# Changing an antibody against molybdopterin converting factor, subunit 1

The starting design is an antibody Fv modelled against molybdopterin converting factor, subunit 1, from Bacillota.

Target sequence: MKIEVRLFAYFREGRDKKYFMEINKENITSRHILEELNIKVEEVAILLINGRDGKVDTLLKDGDVLSLFPPVGGG

Starting design: VH: QVQLVQSGAEVKKPGASVKVSCKASGYTEDAPGVHWVRQAPGQGLEWMGYINEELDLRKYNEKFKGKATMTSDTSASTAYMELSSLRSDDTAVYYCARPLNYTWSMAYWGQGTTVTVSS VL: DIVMTQSPSTLSASVGDRVTITCKASQSIRGYVAWYQQKPGKAPKLLISDDGDLESGVPSRFSGSGSGTEFTLTISSLQPDDFATYFCQQATPQPRTFGQGTKLEIK

Co-folded model of the target and the binder:
């Protein structure tokens, strides 16, 4: 499957703004992607799958776009 | 508790290649990924890259692209790192390591594999 | 890449001393750095994770602190087992980088 991952705000620090991942494995979730990108689940304030609120353990499908936002920090 | 056991020491000539293995044993609910770290004689630690065995994805430190190839055999719980076109400055101890859960610190380390490239 | 610079490079101290090792990042990093201890001929041992937590089985005389660009490892009362080389490590952002090490020697 091919997944597009979009990072926002400080998640871009030391990372690209966008990733294209080709994953030839089954039962892949956003949690797997977070682990790959070294982003803790607790750091994710908003997780969108194709522009809609998603859950971290929902299975991803070919062509999905995952958007990840950290908290709008108190600074 | 996870144990990482690496293959034995290797002595190679310049131009050869070497494949180091890292076998995991014991219970693990840890985050995926086997990391490779090198330490040249009398030097510090250098992160070489990792393989995410769950996604079959690899990420290399730019310094080691084209030098190192990381693979895994999940049925054998074993990760591999192959070093190609060996030079004398590839002489080092090579470690495999794994983080614990979502911590990106290396909680588990193999015993190290000494690779010596004699000129 | 973020460069992690440790100071001092070598530290001589006596049993019972309070010692502090500093690790400076070339850019601000979020969270903590990890700290490792390495004895000759041995693999590194994780002391303090990048969450700031002391690892299981590590004596409470070890502590980590800092944020942004400056981080410290403190040993409150040095013991004979503590003479080793110490490394800091950052993991966010990528790639992961280590400090060059601090050798802690008996005075």
């Amino acid at each position: 499957m091919k997944i597009e991952v979009r990072l926002f705000a400080y998640f871009r620090e030391g990372r690209d703004k966008k990733y294209f991942m080709e994953i030839n494995k089954e039962n892949i979730t956003s949690r797997h992607i977070l682990e790959e990108l070294n982003i803790k689940v607790e750091e994710v304030a908003i997780l969108l799958i194709n522009g809609r609120d998603g859950k971290v353990d929902t299975l991803l499908k070919d062509g999905d776009v995952l958007s990840l936002f950290p908290p709008v920090g108190g600074g | 508790q996870v144990q990482l056991v690496q293959s034995g020491a290797e002595v190679k000539k310049p131009g050869a290649s070497v494949k180091v293995s890292c076998k995991a044993s014991g219970y693990t609910e840890d985050a995926p990924g086997v990391h490779w770290v090198r330490q040249a004689p009398g030097q510090g630690l250098e992160w070489m890259g990792y393989i995410n065995e769950e996604l079959d994805l690899r990420k290399y430190n730019e310094k080691f692209k084209g030098k190192a190839t990381m693979t895994s055999d999940t049925s054998a719980s074993t990760a591999y790192m192959e070093l190609s076109s060996l030079r004398s400055d590839d002489t080092a101890v090579y470690y495999c390591a794994r983080p614990l859960n979502y911590t990106w610190s290396m909680a588990y380390w193999g015993q190290g594999t000494t690779v010596t490239v004699s000129s | 890449d973020i460069v992690m610079t440790q100071s001092p490079s070598t530290l001589s101290a006596s049993v019972g001393d309070r010692v502090t090792i500093t690790c400076k990042a070339s850019q601000s990093i979020r969270g903590y750095v990890a700290w490792y201890q390495q004895k000759p001929g041995k693999a590194p041992k994780l002391l303090i994770s990048d969450d700031g937590d002391l690892e299981s089985g590590v004596p409470s005389r070890f502590s980590g602190s800092g944020s942004g660009t400056e981080f410290t490892l403190t040993i409150s009362s040095l013991q004979p087992d503590d003479f080793a080389t110490y490394f800091c490590q950052q993991a966010t952002p990528q790639p992961r980088t280590f400090g060059q090490g601090t050798k802690l020697e008996i005075k």

Antibody residues are labelled heavy or light and numbered sequentially along each chain. CDR-H2 lies against a target helix, where heavy Y50 and N52 hydrogen-bond to target E36 and heavy L55 nestles among target I23, I28, H32 and E36. In CDR-H3, heavy Y102 and W104 hydrogen-bond to target R31 and N38, respectively. Light D51 forms a salt bridge with target K40, while light R30 and P93 touch target Y10 and G14.

Every structure and every shift in binding described here is predicted, not measured.

## Heavy L55→K and heavy W104→V

This design is predicted to bind the target far worse than the start. It has no reliable bound position, so its contacts are unknown. Lysine brings a charge toward the hydrophobic target I23 and I28, and valine cannot make a side-chain hydrogen bond to target N38. Either change could be responsible.

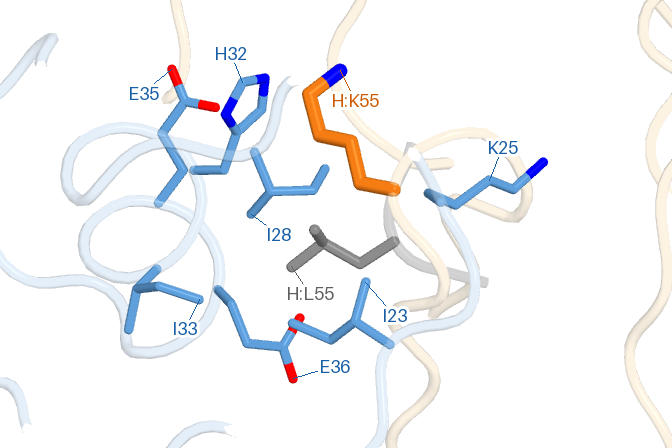
Heavy L55→K overlaid on the earlier pose near target I23, I28 and H32, with the old side chain gray, the new one orange and target residues blue. Throughout, dashed lines are the polar contacts of just the one model drawn; the text follows the consensus of the predictions, so the two can differ.

## Heavy W104→S and light G31→N

This variant is expected to bind more avidly than the start, and both changes carry forward. Serine keeps tryptophan's hydrogen bond and packing with target N38, suggesting the large ring is dispensable. Light 31 has no lasting contact before or after.

Elsewhere, light R30 meets target E13, light Y32 meets target R15, and light T92 hydrogen-bonds to the backbone of target G14, which light P93 leaves. The gain may reflect this resettling, but neither change can be credited alone.

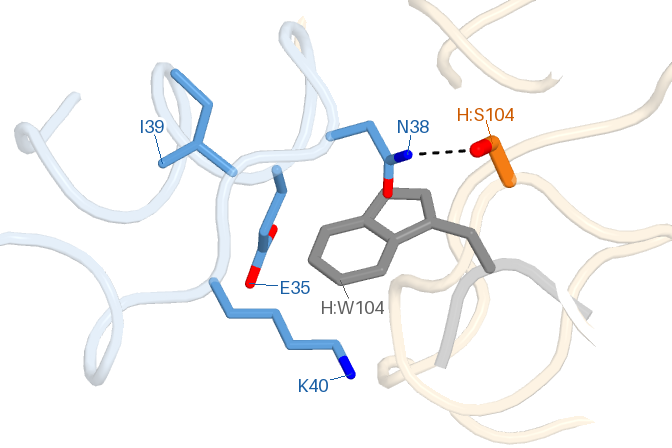
Heavy W104→S beside target E35, N38 and K40.

## Light Y32→H

Judged against the best design so far, this variant's modelled hold is neither firmer nor looser. Tyrosine rests against target R15, whereas the smaller histidine only grazes it, so that packing seems to contribute little. Tyrosine stays.

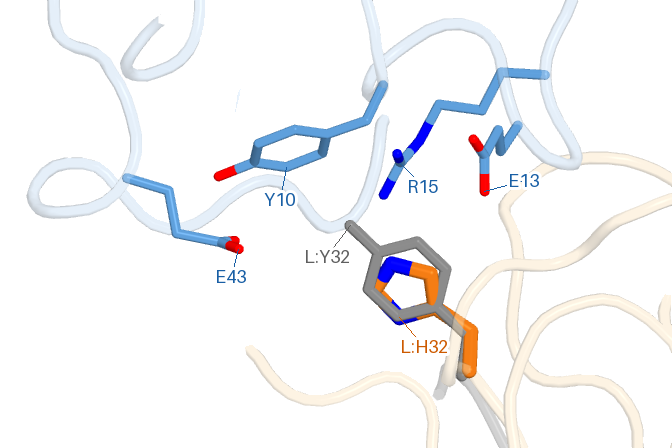
Light Y32→H with target Y10, E13 and R15.

## Heavy D56→Q and light Q94→Y

Predicted affinity after these changes is sharply reduced. Beforehand, heavy D56 touches target K25 and light Q94 touches target G14; afterward, no convincing complex emerges. Losing a negative charge near lysine could hurt, as could crowding a target loop with a bulky ring.

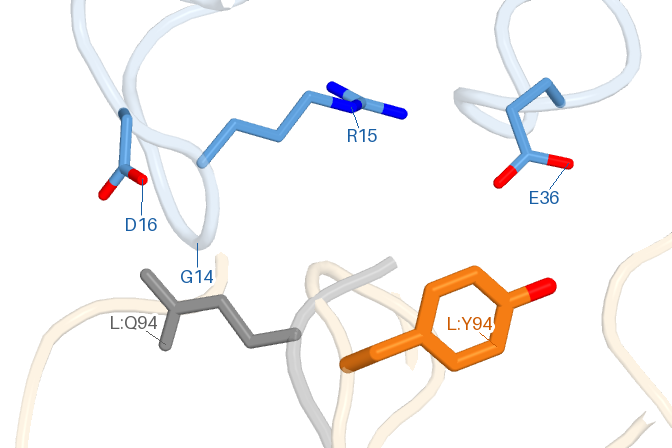
Light Q94→Y superimposed on the earlier pose, near target G14, R15 and D16.

## Heavy D56→G

The computed verdict on this change is strongly detrimental. Glycine removes the side chain that meets target K25, and the antibody can no longer be placed with confidence. Lost charge attraction or a more flexible CDR-H2 could explain this.

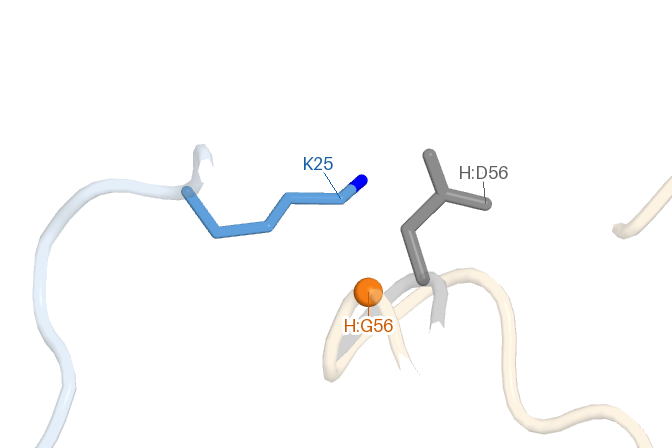
Heavy D56→G laid over the earlier pose beside target K25.

## Light P93→S

The predicted outcome for engagement of the target is a loss. In the best design so far, proline lies against target R15 and L37. Serine instead makes a backbone-to-backbone hydrogen bond with target G14, while heavy S104, light Y32 and light Q94 lose packing. Proline's rigid ring may shape CDR-L3 in a way that supports these other contacts.

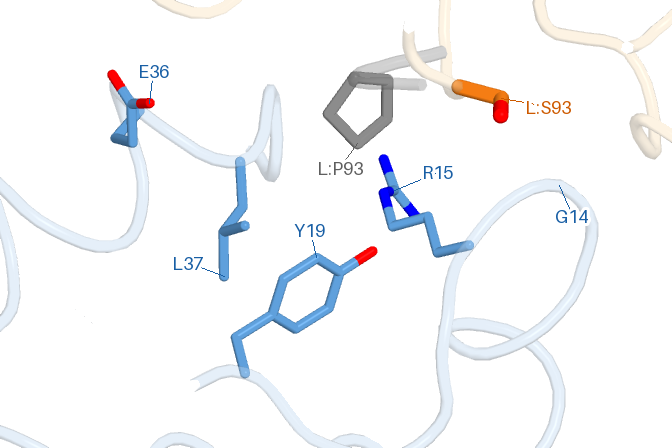
Light P93→S among target G14, R15 and L37.

## Heavy L57→N and light D50→E

This design binds far worse, according to the prediction, and has no dependable pose. Heavy L57 previously leans on target E36, while light D50 has no stable contact. Asparagine gives up nonpolar surface and glutamate needs more room, but their effects cannot be separated.

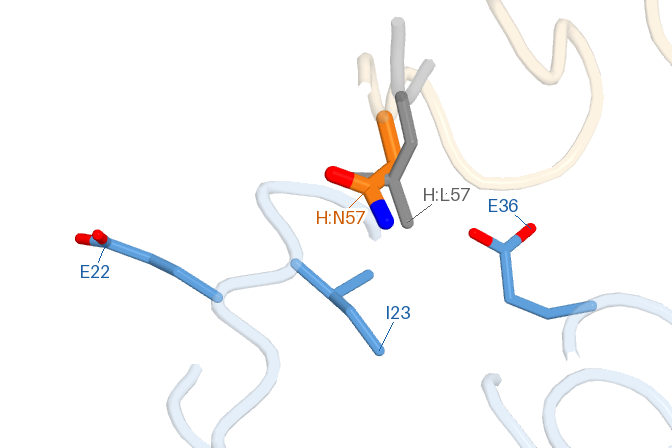
Heavy L57→N near target E22, I23 and E36.

## Light A91→S

This variant is expected to bind less avidly than the best design so far. Alanine has no persistent contact, while serine hydrogen-bonds through its backbone to target N38. The contacts do not explain the loss, a reminder that an added hydrogen bond need not help.

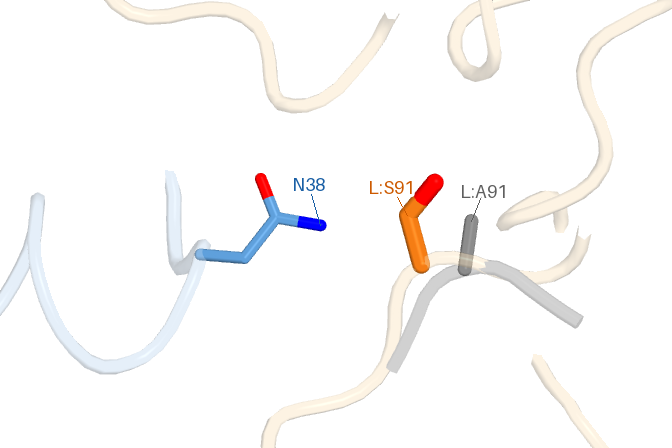
Light A91→S next to target N38.

## Heavy L57→H and light T92→N

Against the best design so far, this variant's predicted hold is much looser. Heavy L57's contact with target E36 and light T92's hydrogen bond to target G14 give way to an uncertain pose. Both designs that make heavy 57 more polar fare badly, hinting that leucine matters, although each carries a second change.

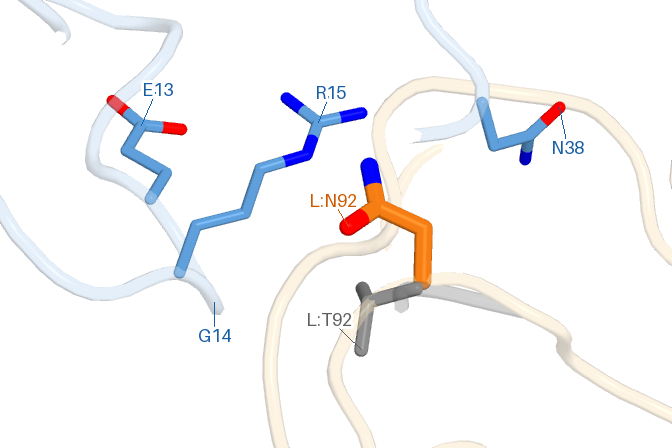
Light T92→N alongside target E13, G14 and R15.

## Heavy L55→Q

Computed affinity after this change is greatly reduced. Leucine fits among target I23, I28, H32 and E36, whereas glutamine yields no trustworthy arrangement. This single change suggests that the patch needs a hydrophobic partner, and that even an uncharged polar group suits it poorly.

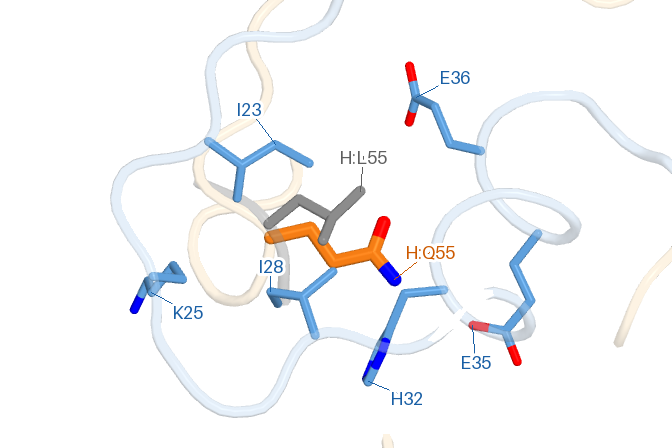
Heavy L55→Q overlaid on the earlier pose among target I23, I28, H32 and E36.

## Heavy Y102→F and light Y32→H

The modelled verdict on this pair is inconsequential, and neither change is kept. Phenylalanine, lacking the hydroxyl, loses a hydrogen bond to target E35 but still rests against it. Histidine trades packing with target R15 for glancing contact with target R15 and N38. Neither tyrosine appears essential.

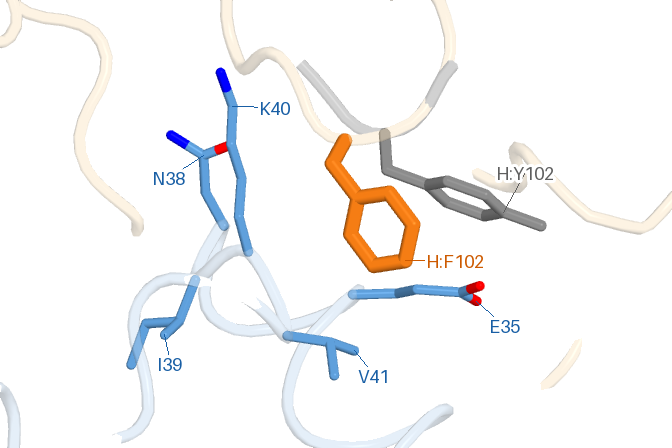
Heavy Y102→F with target E35, K40 and V41.

## Heavy E54→I

For engagement of the target, the predicted outcome is an improvement, and the change carries forward. Both side chains touch target H32, but glutamate also puts a negative charge near target E35. Isoleucine probably helps by removing that repulsion while preserving the packing.

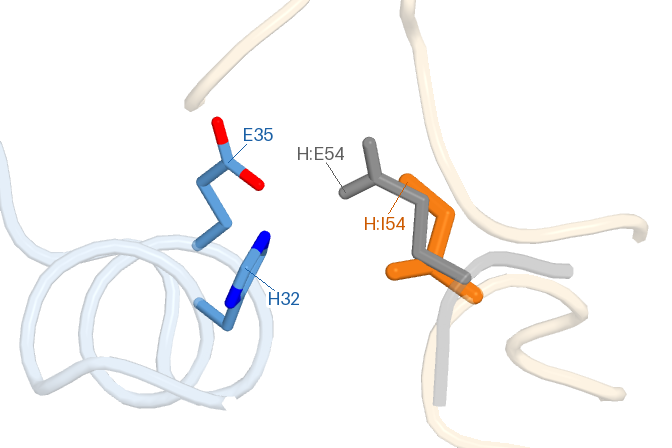
Heavy E54→I beside target H32 and E35.

## Heavy L55→D and light I29→L

This variant is predicted to bind far worse than the best design so far. No clear binding position remains. Light I29 only brushes target E13 and G14, whereas heavy L55 covers the hydrophobic patch. Aspartate there, close to acidic target E36, is the likelier cause, though the light change may contribute.

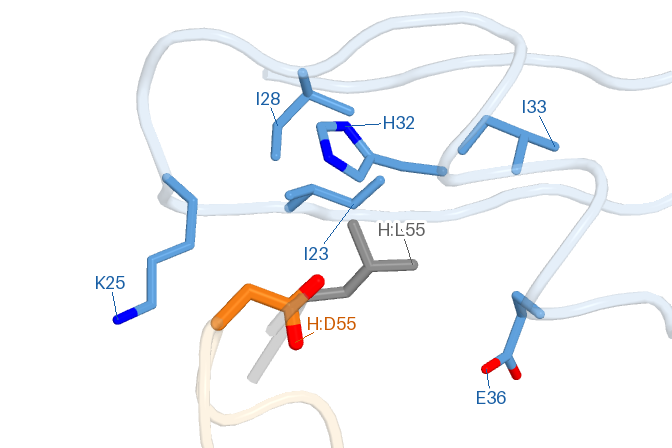
Heavy L55→D superimposed on the earlier pose near target I23, I28 and E36.

## Heavy Y102→L

This variant is expected to bind about as well as the best design so far, and is set aside. Tyrosine here spans target E35, K40 and V41, while leucine keeps only the first of these contacts. The ring's broader reach apparently adds little.

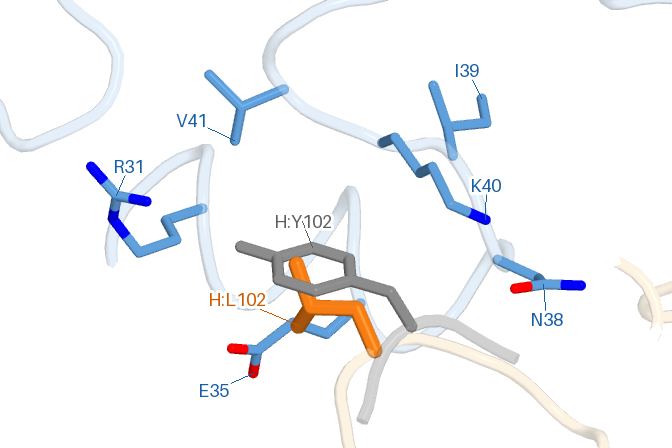
Heavy Y102→L near target E35, K40 and V41.

## Heavy Y102→R and light A91→D

Judged against the best design so far, this variant's computed hold is firmer, and both changes carry forward. Arginine gives up tyrosine's packing and merely skims target E35. Light 91 goes from grazing target N38 to hydrogen-bonding with it through the antibody backbone.

Serine makes that same bond in a design that fares worse, so the bond alone is a poor explanation. Longer-range attraction, perhaps between arginine and target E35, is possible, but neither change is tested alone.

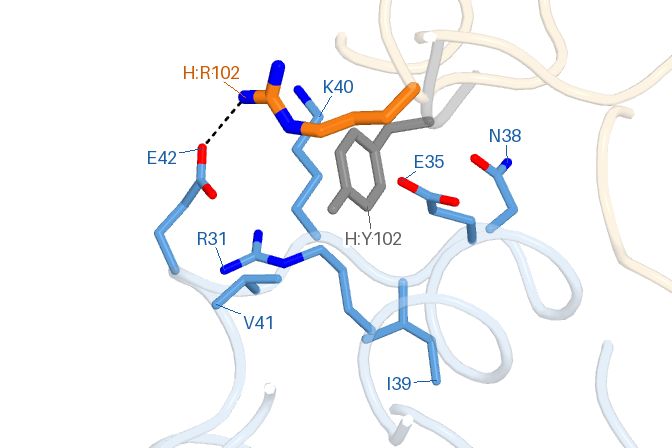
Heavy Y102→R with target R31, E35, K40 and E42.

## Light T92→I

Predicted affinity after this change is essentially unchanged, so threonine stays. Isoleucine still touches target G14 but loses the hydrogen bond to its backbone. Light Y32 also loses a hydrogen bond to target R15, while light P93 gains contact with target N38. These shifts may offset one another, or each may matter little.

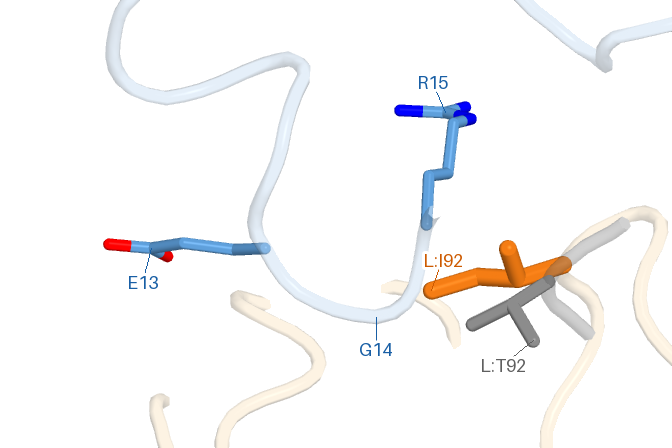
Light T92→I beside target E13, G14 and R15.

## Heavy D56→S

The computed verdict on this change is detrimental. Serine touches target K25 just as aspartate does, so contact alone seems insufficient. Serine, glycine and glutamine all remove the negative charge, which points to attraction to the lysine, though aspartate may also support the loop's shape.

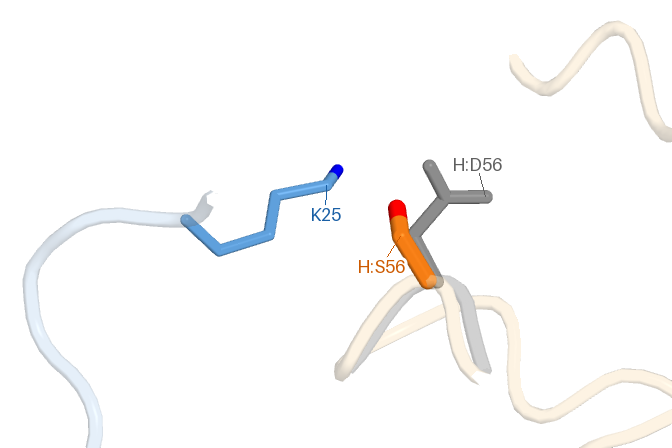
Heavy D56→S next to target K25.

## The resulting design

The best design overall carries heavy E54→I, Y102→R and W104→S with light G31→N and A91→D. It is predicted to bind far better than the start, with moderate confidence in the modelled interface.

Final design: VH: QVQLVQSGAEVKKPGASVKVSCKASGYTEDAPGVHWVRQAPGQGLEWMGYINEILDLRKYNEKFKGKATMTSDTSASTAYMELSSLRSDDTAVYYCARPLNRTSSMAYWGQGTTVTVSS VL: DIVMTQSPSTLSASVGDRVTITCKASQSIRNYVAWYQQKPGKAPKLLISDDGDLESGVPSRFSGSGSGTEFTLTISSLQPDDFATYFCQQDTPQPRTFGQGTKLEIK

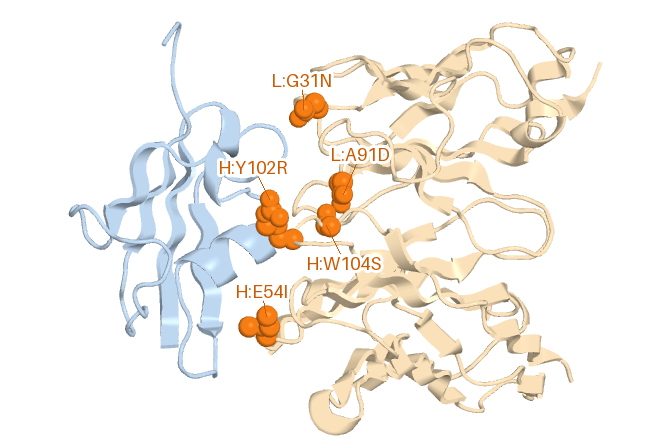
The whole final complex, with the target pale blue, the antibody pale orange and side chains that differ from the start as orange spheres.

## What this target wants from a binder

The clearest preferences lie in CDR-H2. The predictions favor leucine at heavy 55 against target I23 and I28, aspartate at heavy 56 beside target K25, and a nonpolar side chain such as isoleucine at heavy 54 against target H32. Leucine at heavy 57 is favored more tentatively. Heavy Y50 and N52 supply hydrogen bonds to target E36, although no change tests them.

Around target N38, the favored design has a small hydrogen-bonding serine at heavy 104, introduced with light N31, and aspartate at light 91, introduced with heavy R102. Proline is preferred at light 93, against target R15 and L37. Salt bridges from light R30 to target E13 and from light D51 to target K40 are present but likewise untested. Heavy 102, light 32 and light 92 tolerate some substitution.

The predictions argue against polar or charged residues at heavy 55, an acid at heavy 54, loss of the acid at heavy 56, and serine at light 91 or 93. Overall, they favor hydrophobic fit and compatible charges over simply adding hydrogen bonds.